# Designing a minibinder for a Bartonella washoeensis type IV secretion system protein

Target sequence: MEESETQKNIKQLTDKLGNAQTASEVQEIQAQLAAIQAKLQTQVLQMQTNALIQKAEDKAREERVDAEFRAQYKNYAKQLRSH

Starting binder: SEEEIEKQKDIVQNFLIGQLELALNKYPEYLTKKQIKKFKKIIKEAKKAEKKEELLKVIEQLSEDDLKVIADVMDEHPKEALEIYAKALQ

Folding the sequences together gives this model.
């Protein structure tokens, strides 16, 4: 399986811990930490959005089932009256 | 500056140890039995470490498979991973 972006960023951080000595290398560490934070924040928003979508889909499904049940019951009641 | 370099290394070290603790203490189902024993040992050694060089040696024990598990926990539990990240910046 392909290595995740988060795994790549963590690997780069561990490598930098052993090697970083310059301001440029410190900036790379700061960039890697920021990339991880941004990725995780995006995933939190995505999970929150998916939860809201799932809730809306569940409500729509419940409304469809209720509407189908009421339609079937109404049709059945019509059949009984006509006899 | 050397102070800024040292500060960033501290943040990364605290971040990594915190993510290990998250996996071990809250999400051990991501870990093999060998990884559980390994992470417990690593965390114990990290708590005993008084110098940055000792912490670096502890972190270098993590294999690519160990890093993958840490990344998986972070990606699937990003709110908790973010809390650990924020704590490491303090």
């Amino acid at each position: 399986m392909e290595e995740s972006e988060t795994q790549k960023n963590i690997k780069q951080l561990t490598d930098k811990l052993g090697n970083a000595q310059t301001a440029s290398e410190v900036q790379e560490i700061q960039a890697q930490l920021a990339a991880i934070q941004a990725k995780l924040q995006t995933q939190v928003l995505q999970m929150q959005t998916n939860a809201l979508i799932q809730k809306a889909e569940d409500k729509a499904r419940e409304e469809r089932v209720d509407a189908e049940f009421r339609a079937q019951y109404k049709n059945y009641a019509k059949q009984l009256r006509s006899h | 500056s050397e102070e800024e370099i040292e500060k960033q290394k501290d943040i990364v070290q605290n971040f990594l140890i915190g993510q290990l603790e998250l996996a071990l203490n809250k999400y051990p189902e991501y870990l093999t039995k060998k990884q559980i024993k390994k992470f417990k040992k690593i965390i114990k050694e990290a708590k005993k470490a008084e110098k940055k060089e000792e912490l670096l040696k502890v972190i270098e024990q993590l294999s690519e498979d160990d890093l993958k598990v840490i990344a998986d926990v972070m990606d699937e539990h990003p709110k908790e991973a973010l809390e650990i990240y924020a704590k490491a910046l303090q």

Every structure and binding outcome here is a computer prediction, not a measurement.

## F15L/A71L/D75L/P78I

Q: Would ordering F15L/A71L/D75L/P78I give me a better binder than the starting design?

A: No, a far worse one is predicted. In the start, our first baseline, binder D75 hydrogen-bonds to target T6 and forms a salt bridge with target K39. Leucine can do neither, but the variant has no reliable pose and any of the four mutations could be responsible.

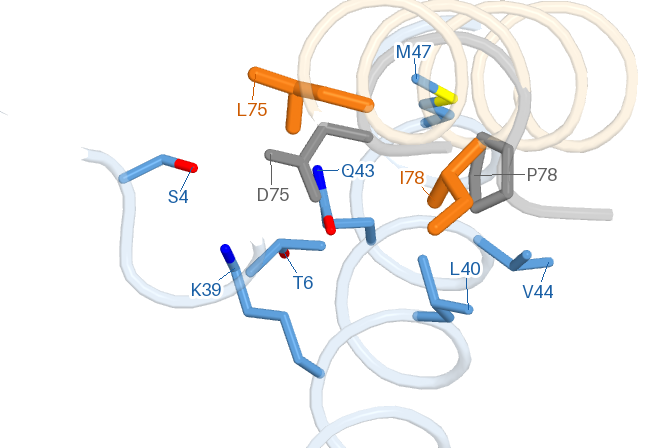
D75L/P78I overlaid on the baseline pose near target T6, K39 and V44, with old side chains gray, new ones orange and target residues blue. In every panel, a dashed line is a polar contact in that particular model; a bond that most other predictions lack is treated as absent in the text.

## I5L

Q: How does I5L compare with the baseline in affinity?

A: It is predicted to fall far short. Binder I5, in helix 1, rests on target Q21, T22 and V26. Leucine merely moves a branch in the side chain, yet no dependable pose remains. Shape may matter here, though the contacts don't explain so large a drop.

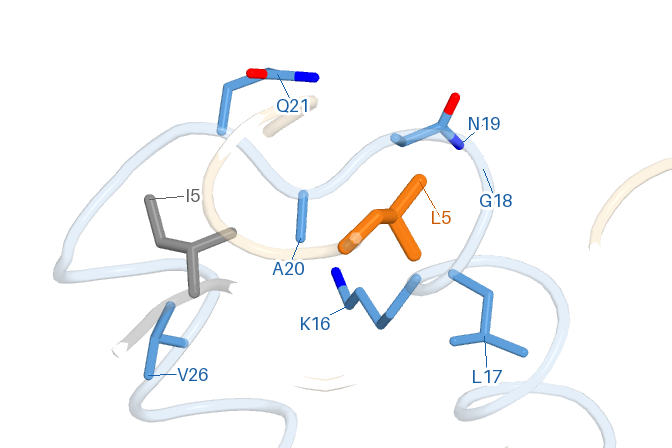
I5L overlaid on the baseline pose near target Q21 and V26.

## L16D/E64D/L67Y/L82V

Q: Should I prioritize L16D/E64D/L67Y/L82V?

A: No, predicted binding falls sharply. The pose becomes uncertain, leaving only suspects: L16D puts a charge where leucine lay against target T14, and L82V shortens a side chain touching target Q37, L40 and Q41.

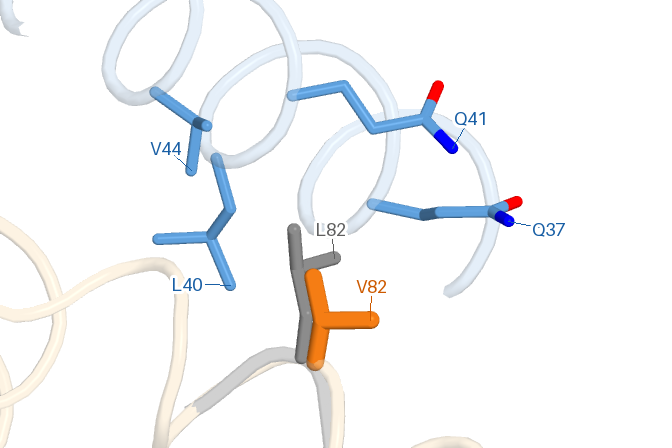
L82V overlaid on the baseline pose near target Q37, L40 and Q41.

## Q8A/E64D/D75E

Q: What's the binding verdict on Q8A/E64D/D75E?

A: Favorable: stronger predicted binding, making this the new baseline. In helix 4, binder E75 gains hydrogen bonds to target S4 and the T6 backbone, while losing the K39 salt bridge. Binder D64 keeps its salt bridge to target K11, despite sitting near the target's like-charged E3. Binder A8 trades target V26 and Q30 for I29. The extra reach at 75 may help, but no mutation is isolated.

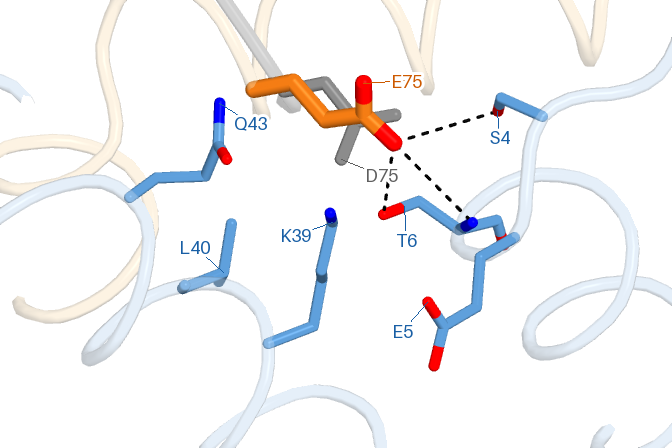
D75E beside target S4, T6, K39 and Q43.

## A71M/M74L/E75D

Q: What does A71M/M74L/E75D do to binding?

A: It is predicted to impair binding severely, leaving no credible pose. Binder A71 sits against target T6 and Q7, where methionine may be too bulky. M74L also reshapes a contact with target L40, and E75D undoes the recent lengthening.

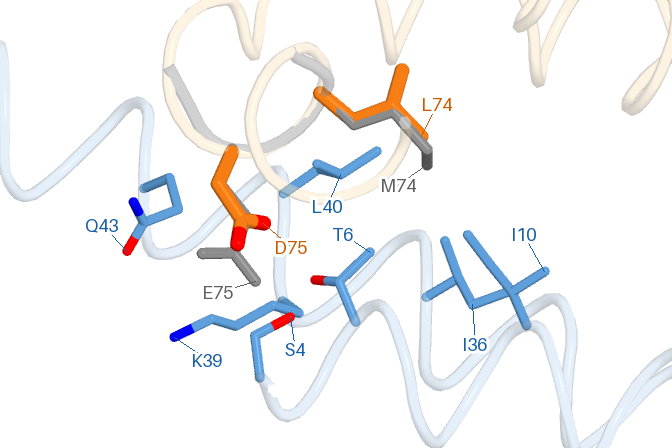
E75D/M74L overlaid on the baseline pose near target T6, K39 and L40.

## F15L

Q: Would ordering F15L alone give me a better binder?

A: No, a much worse one is expected. Binder F15 nestles against target L13 and I36, and with leucine the complex has no trustworthy pose. This hydrophobic patch probably needs the broad phenyl ring. The mutation could by itself account for the first trial's result.

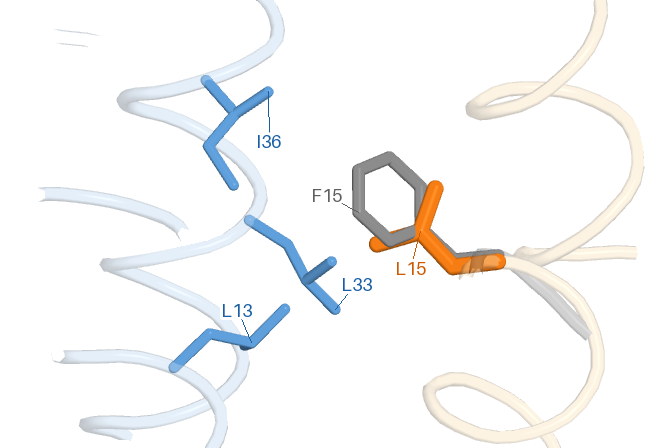
F15L overlaid on the baseline pose near target L13, L33 and I36.

## E75G

Q: How does E75G compare with the baseline?

A: Its predicted affinity is far lower. Glycine gives up the hydrogen bonds to target S4 and T6 and only grazes Q43 and M47. Binder position 75 seems to need a side chain that reaches the target, and glycine may also loosen helix 4.

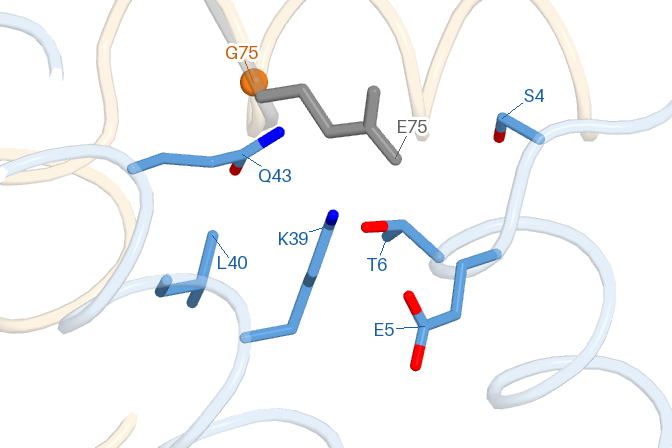
E75G near target S4, T6 and Q43.

## K52I/L55V/K68H/A81L

Q: Should I prioritize K52I/L55V/K68H/A81L?

A: No, modelled binding drops steeply, with no settled pose. Binder K52, in helix 3, hydrogen-bonds to the backbone of target L17, G18 and A20, where a helix ends. Isoleucine's side chain cannot do that. A81L might also crowd target L40, so the cause stays open.

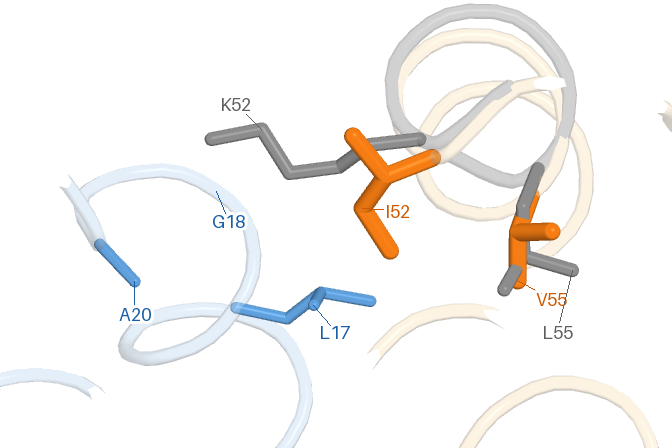
K52I/L55V overlaid on the baseline pose near target L17, G18 and A20.

## L67F/E76R/K79G/Y85G

Q: What's the verdict on L67F/E76R/K79G/Y85G?

A: Favorable: predicted binding strengthens, and all four mutations join the baseline. Binder F67 keeps leucine's contacts with target Q7 and K11 and adds I10 and T14. Binder R76 only brushes target M47, and the glycines largely surrender contacts with target V44, L33 and Q37. The ring's wider coverage is a plausible source of the gain, though it is not tested alone.

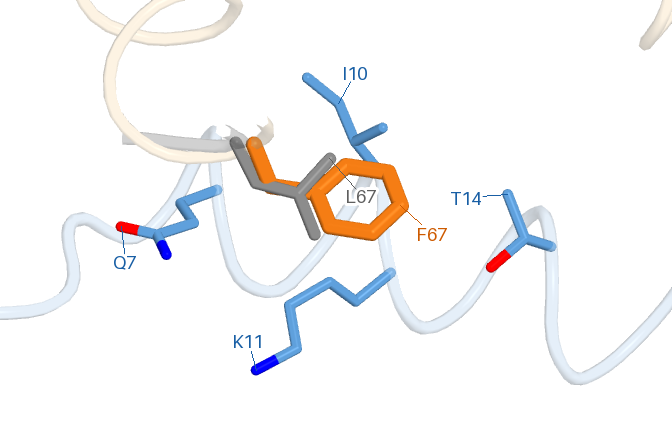
L67F against target Q7, I10, K11 and T14.

## S1Y/L56D/E75S/A88G

Q: What does S1Y/L56D/E75S/A88G do to binding?

A: It greatly weakens predicted binding, and no clear pose emerges. L56D places a charge against target L17 and G18, where shedding water would be costly. E75S shortens the side chain reaching target S4 and T6. Either could contribute.

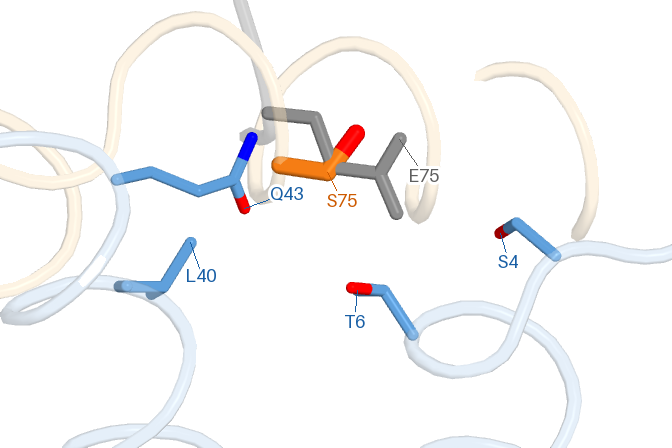
E75S overlaid on the baseline pose near target S4, T6 and Q43.

## K52R/A71W/E75K/L89I

Q: Would ordering K52R/A71W/E75K/L89I give me a better binder?

A: No, the prediction is far worse. Binder R52 preserves lysine's contacts, and W71 reaches target I10, K39 and L40. However, binder K75 loses the hydrogen bonds to target S4 and T6, and I89 lets go of target Q30. Tryptophan may crowd its neighbors, or target K39 may repel the new lysine.

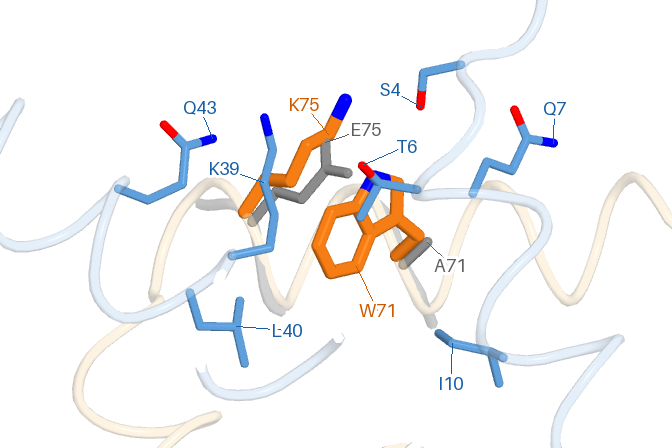
A71W/E75K near target T6, I10, K39 and L40.

## E75M

Q: How does E75M compare with the baseline?

A: It outperforms it in predicted affinity and becomes the new baseline. Binder M75 gives up the hydrogen bonds to target S4 and T6, but lies along T6, K39 and Q43 and keeps the backbone hydrogen bond to Q43. This single mutation suggests that a long, flexible, uncharged side chain is worth more here than those lost polar bonds.

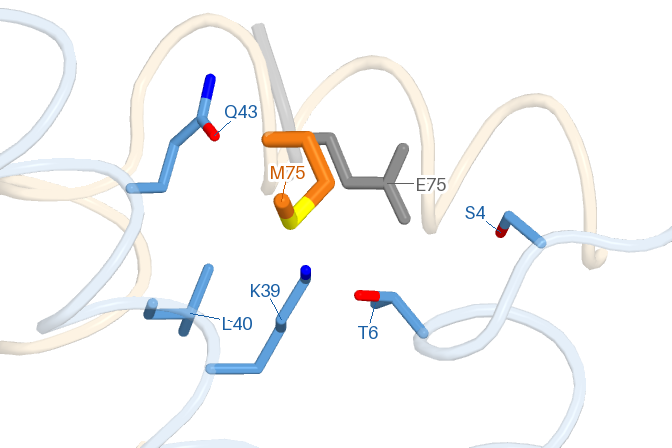
E75M beside target T6, K39 and Q43.

## K68N

Q: Should I prioritize K68N?

A: No, predicted binding falls. Both residues touch target Q7, so that contact doesn't explain it. Distant contacts shift, with binder S1 losing its backbone hydrogen bond to target Q21. Asparagine's weaker preference for helices might play a part.

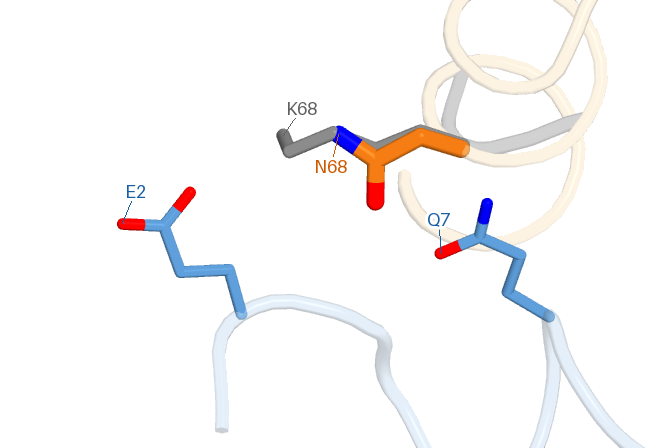
K68N near target E2 and Q7.

## E4Q/P78R/L89I

Q: What's the verdict on E4Q/P78R/L89I?

A: Unfavorable: much weaker predicted binding. Each site loses contact: binder Q4 with target T22 and V26, binder R78 with target V44, and binder I89 with target Q30. Compact proline may suit the largely hydrophobic surface around target V44 better than charged arginine, but the effects cannot be separated.

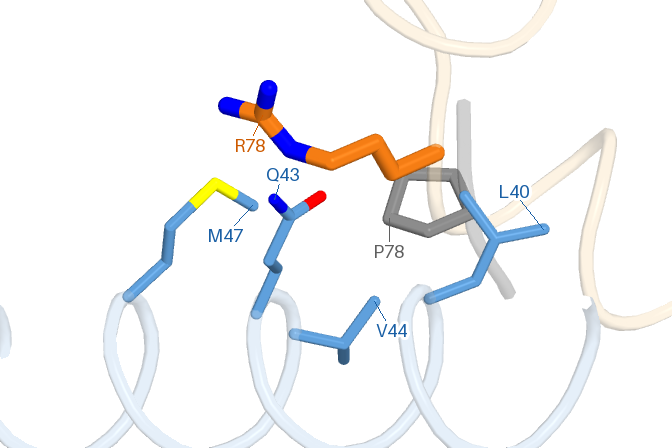
P78R near target L40, Q43, V44 and M47.

## L56H/A71L/M75Y/A81F

Q: What does L56H/A71L/M75Y/A81F do to binding?

A: Modelled binding suffers badly, and the pose is unresolved. Binder A71 and A81 already touch target T6 and L40 respectively, so larger residues may not fit. The variant also swaps flexible M75 for a stiff ring and makes the contact with target L17 more polar.

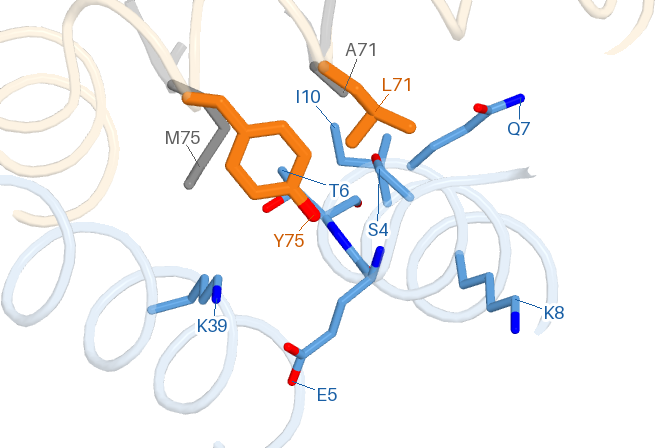
M75Y/A71L overlaid on the baseline pose near target T6, Q7 and K39.

## F15V/L82K/L89K

Q: Would ordering F15V/L82K/L89K give me a better binder?

A: No, a far worse one is predicted, without a convincing pose. Binder F15 now spans target I10, L13, L33 and I36, and valine is smaller than the leucine that already fared poorly. The lysines also bring charge to helix 5's contacts with target L40 and L33.

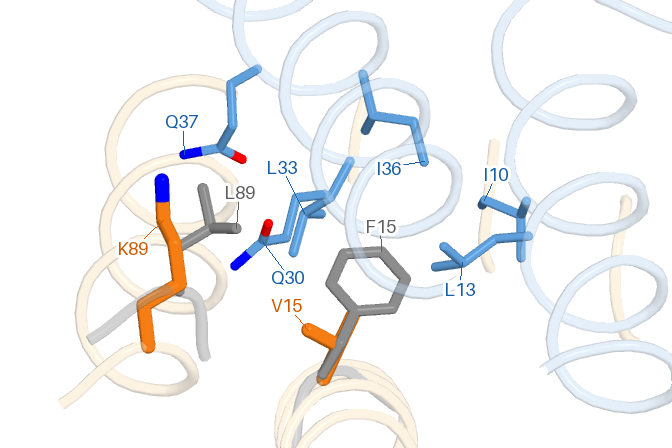
F15V/L89K overlaid on the baseline pose near target L13, Q30, L33 and I36.

## E4Q/F15Y/I70M/G79A

Q: How does E4Q/F15Y/I70M/G79A compare with the baseline?

A: It falls well short in predicted affinity, and its placement is uncertain. Tyrosine keeps the ring at binder position 15 but adds a hydroxyl that the greasy patch around target L13 may not accommodate. With three accompanying mutations, that remains a guess.

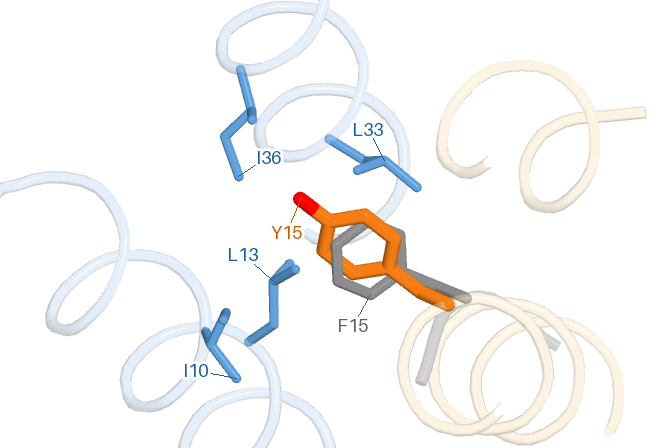
F15Y near target I10, L13, L33 and I36.

## E4K/L55H/F67Y/R76M

Q: Should I prioritize E4K/L55H/F67Y/R76M?

A: No, expected binding drops heavily. Binder Y67 retains phenylalanine's contacts, and position 76 stays peripheral. Binder K4, however, leaves target T22 and A23 and hardly reaches V26, while H55 loses its hold on target L17. Those losses seem the likelier causes.

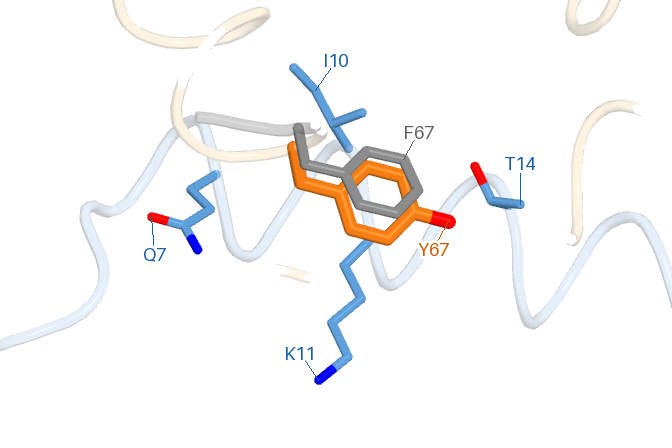
F67Y against target I10, K11 and T14.

## What this target wants from a binder

The best design carries Q8A/E64D/L67F/D75M/E76R/K79G/Y85G and is predicted to bind far better than the start.

Final sequence: SEEEIEKAKDIVQNFLIGQLELALNKYPEYLTKKQIKKFKKIIKEAKKAEKKEELLKVIEQLSDDDFKVIADVMMRHPGEALEIGAKALQ

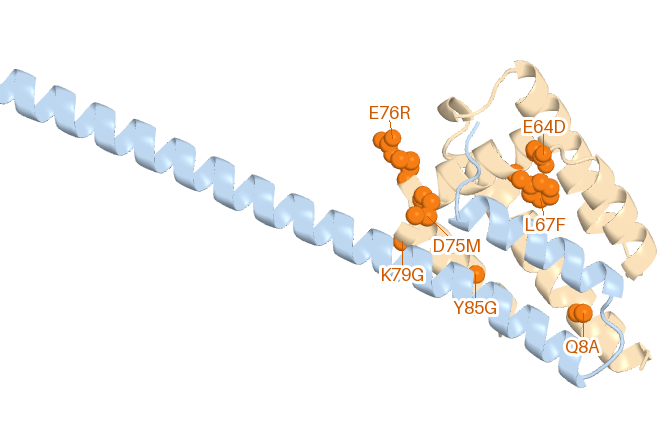
The final complex, with the target pale blue, the binder pale orange and side chains that differ from the start as orange spheres.

The predictions favor hydrophobic coverage of the target's helices. Single mutations give the firmest evidence: binder position 15 prefers phenylalanine to leucine against target I10, L13, L33 and I36, and position 75 does best with methionine along target T6, K39 and Q43. Isoleucine beats leucine at binder position 5, and lysine beats asparagine at 68.

Less directly, the predictions favor a ring at binder position 67 over target I10, K11 and T14, leucines at 55 and 56 against target L17, and P78, L82 and L89 along the target helix running from Q30 to M47. Binder E4 rests on target T22, A23 and V26. Polar anchors complete the interface, with binder K52 bonding to the target backbone at G18 and A20, and binder D64 pairing with target K11.

The predictions argue against shrinking binder F15 or stripping the side chain from 75. Enlarging binder A71 or A81 and putting charge on the hydrophobic contacts also look risky, although those changes only appear in combination with others.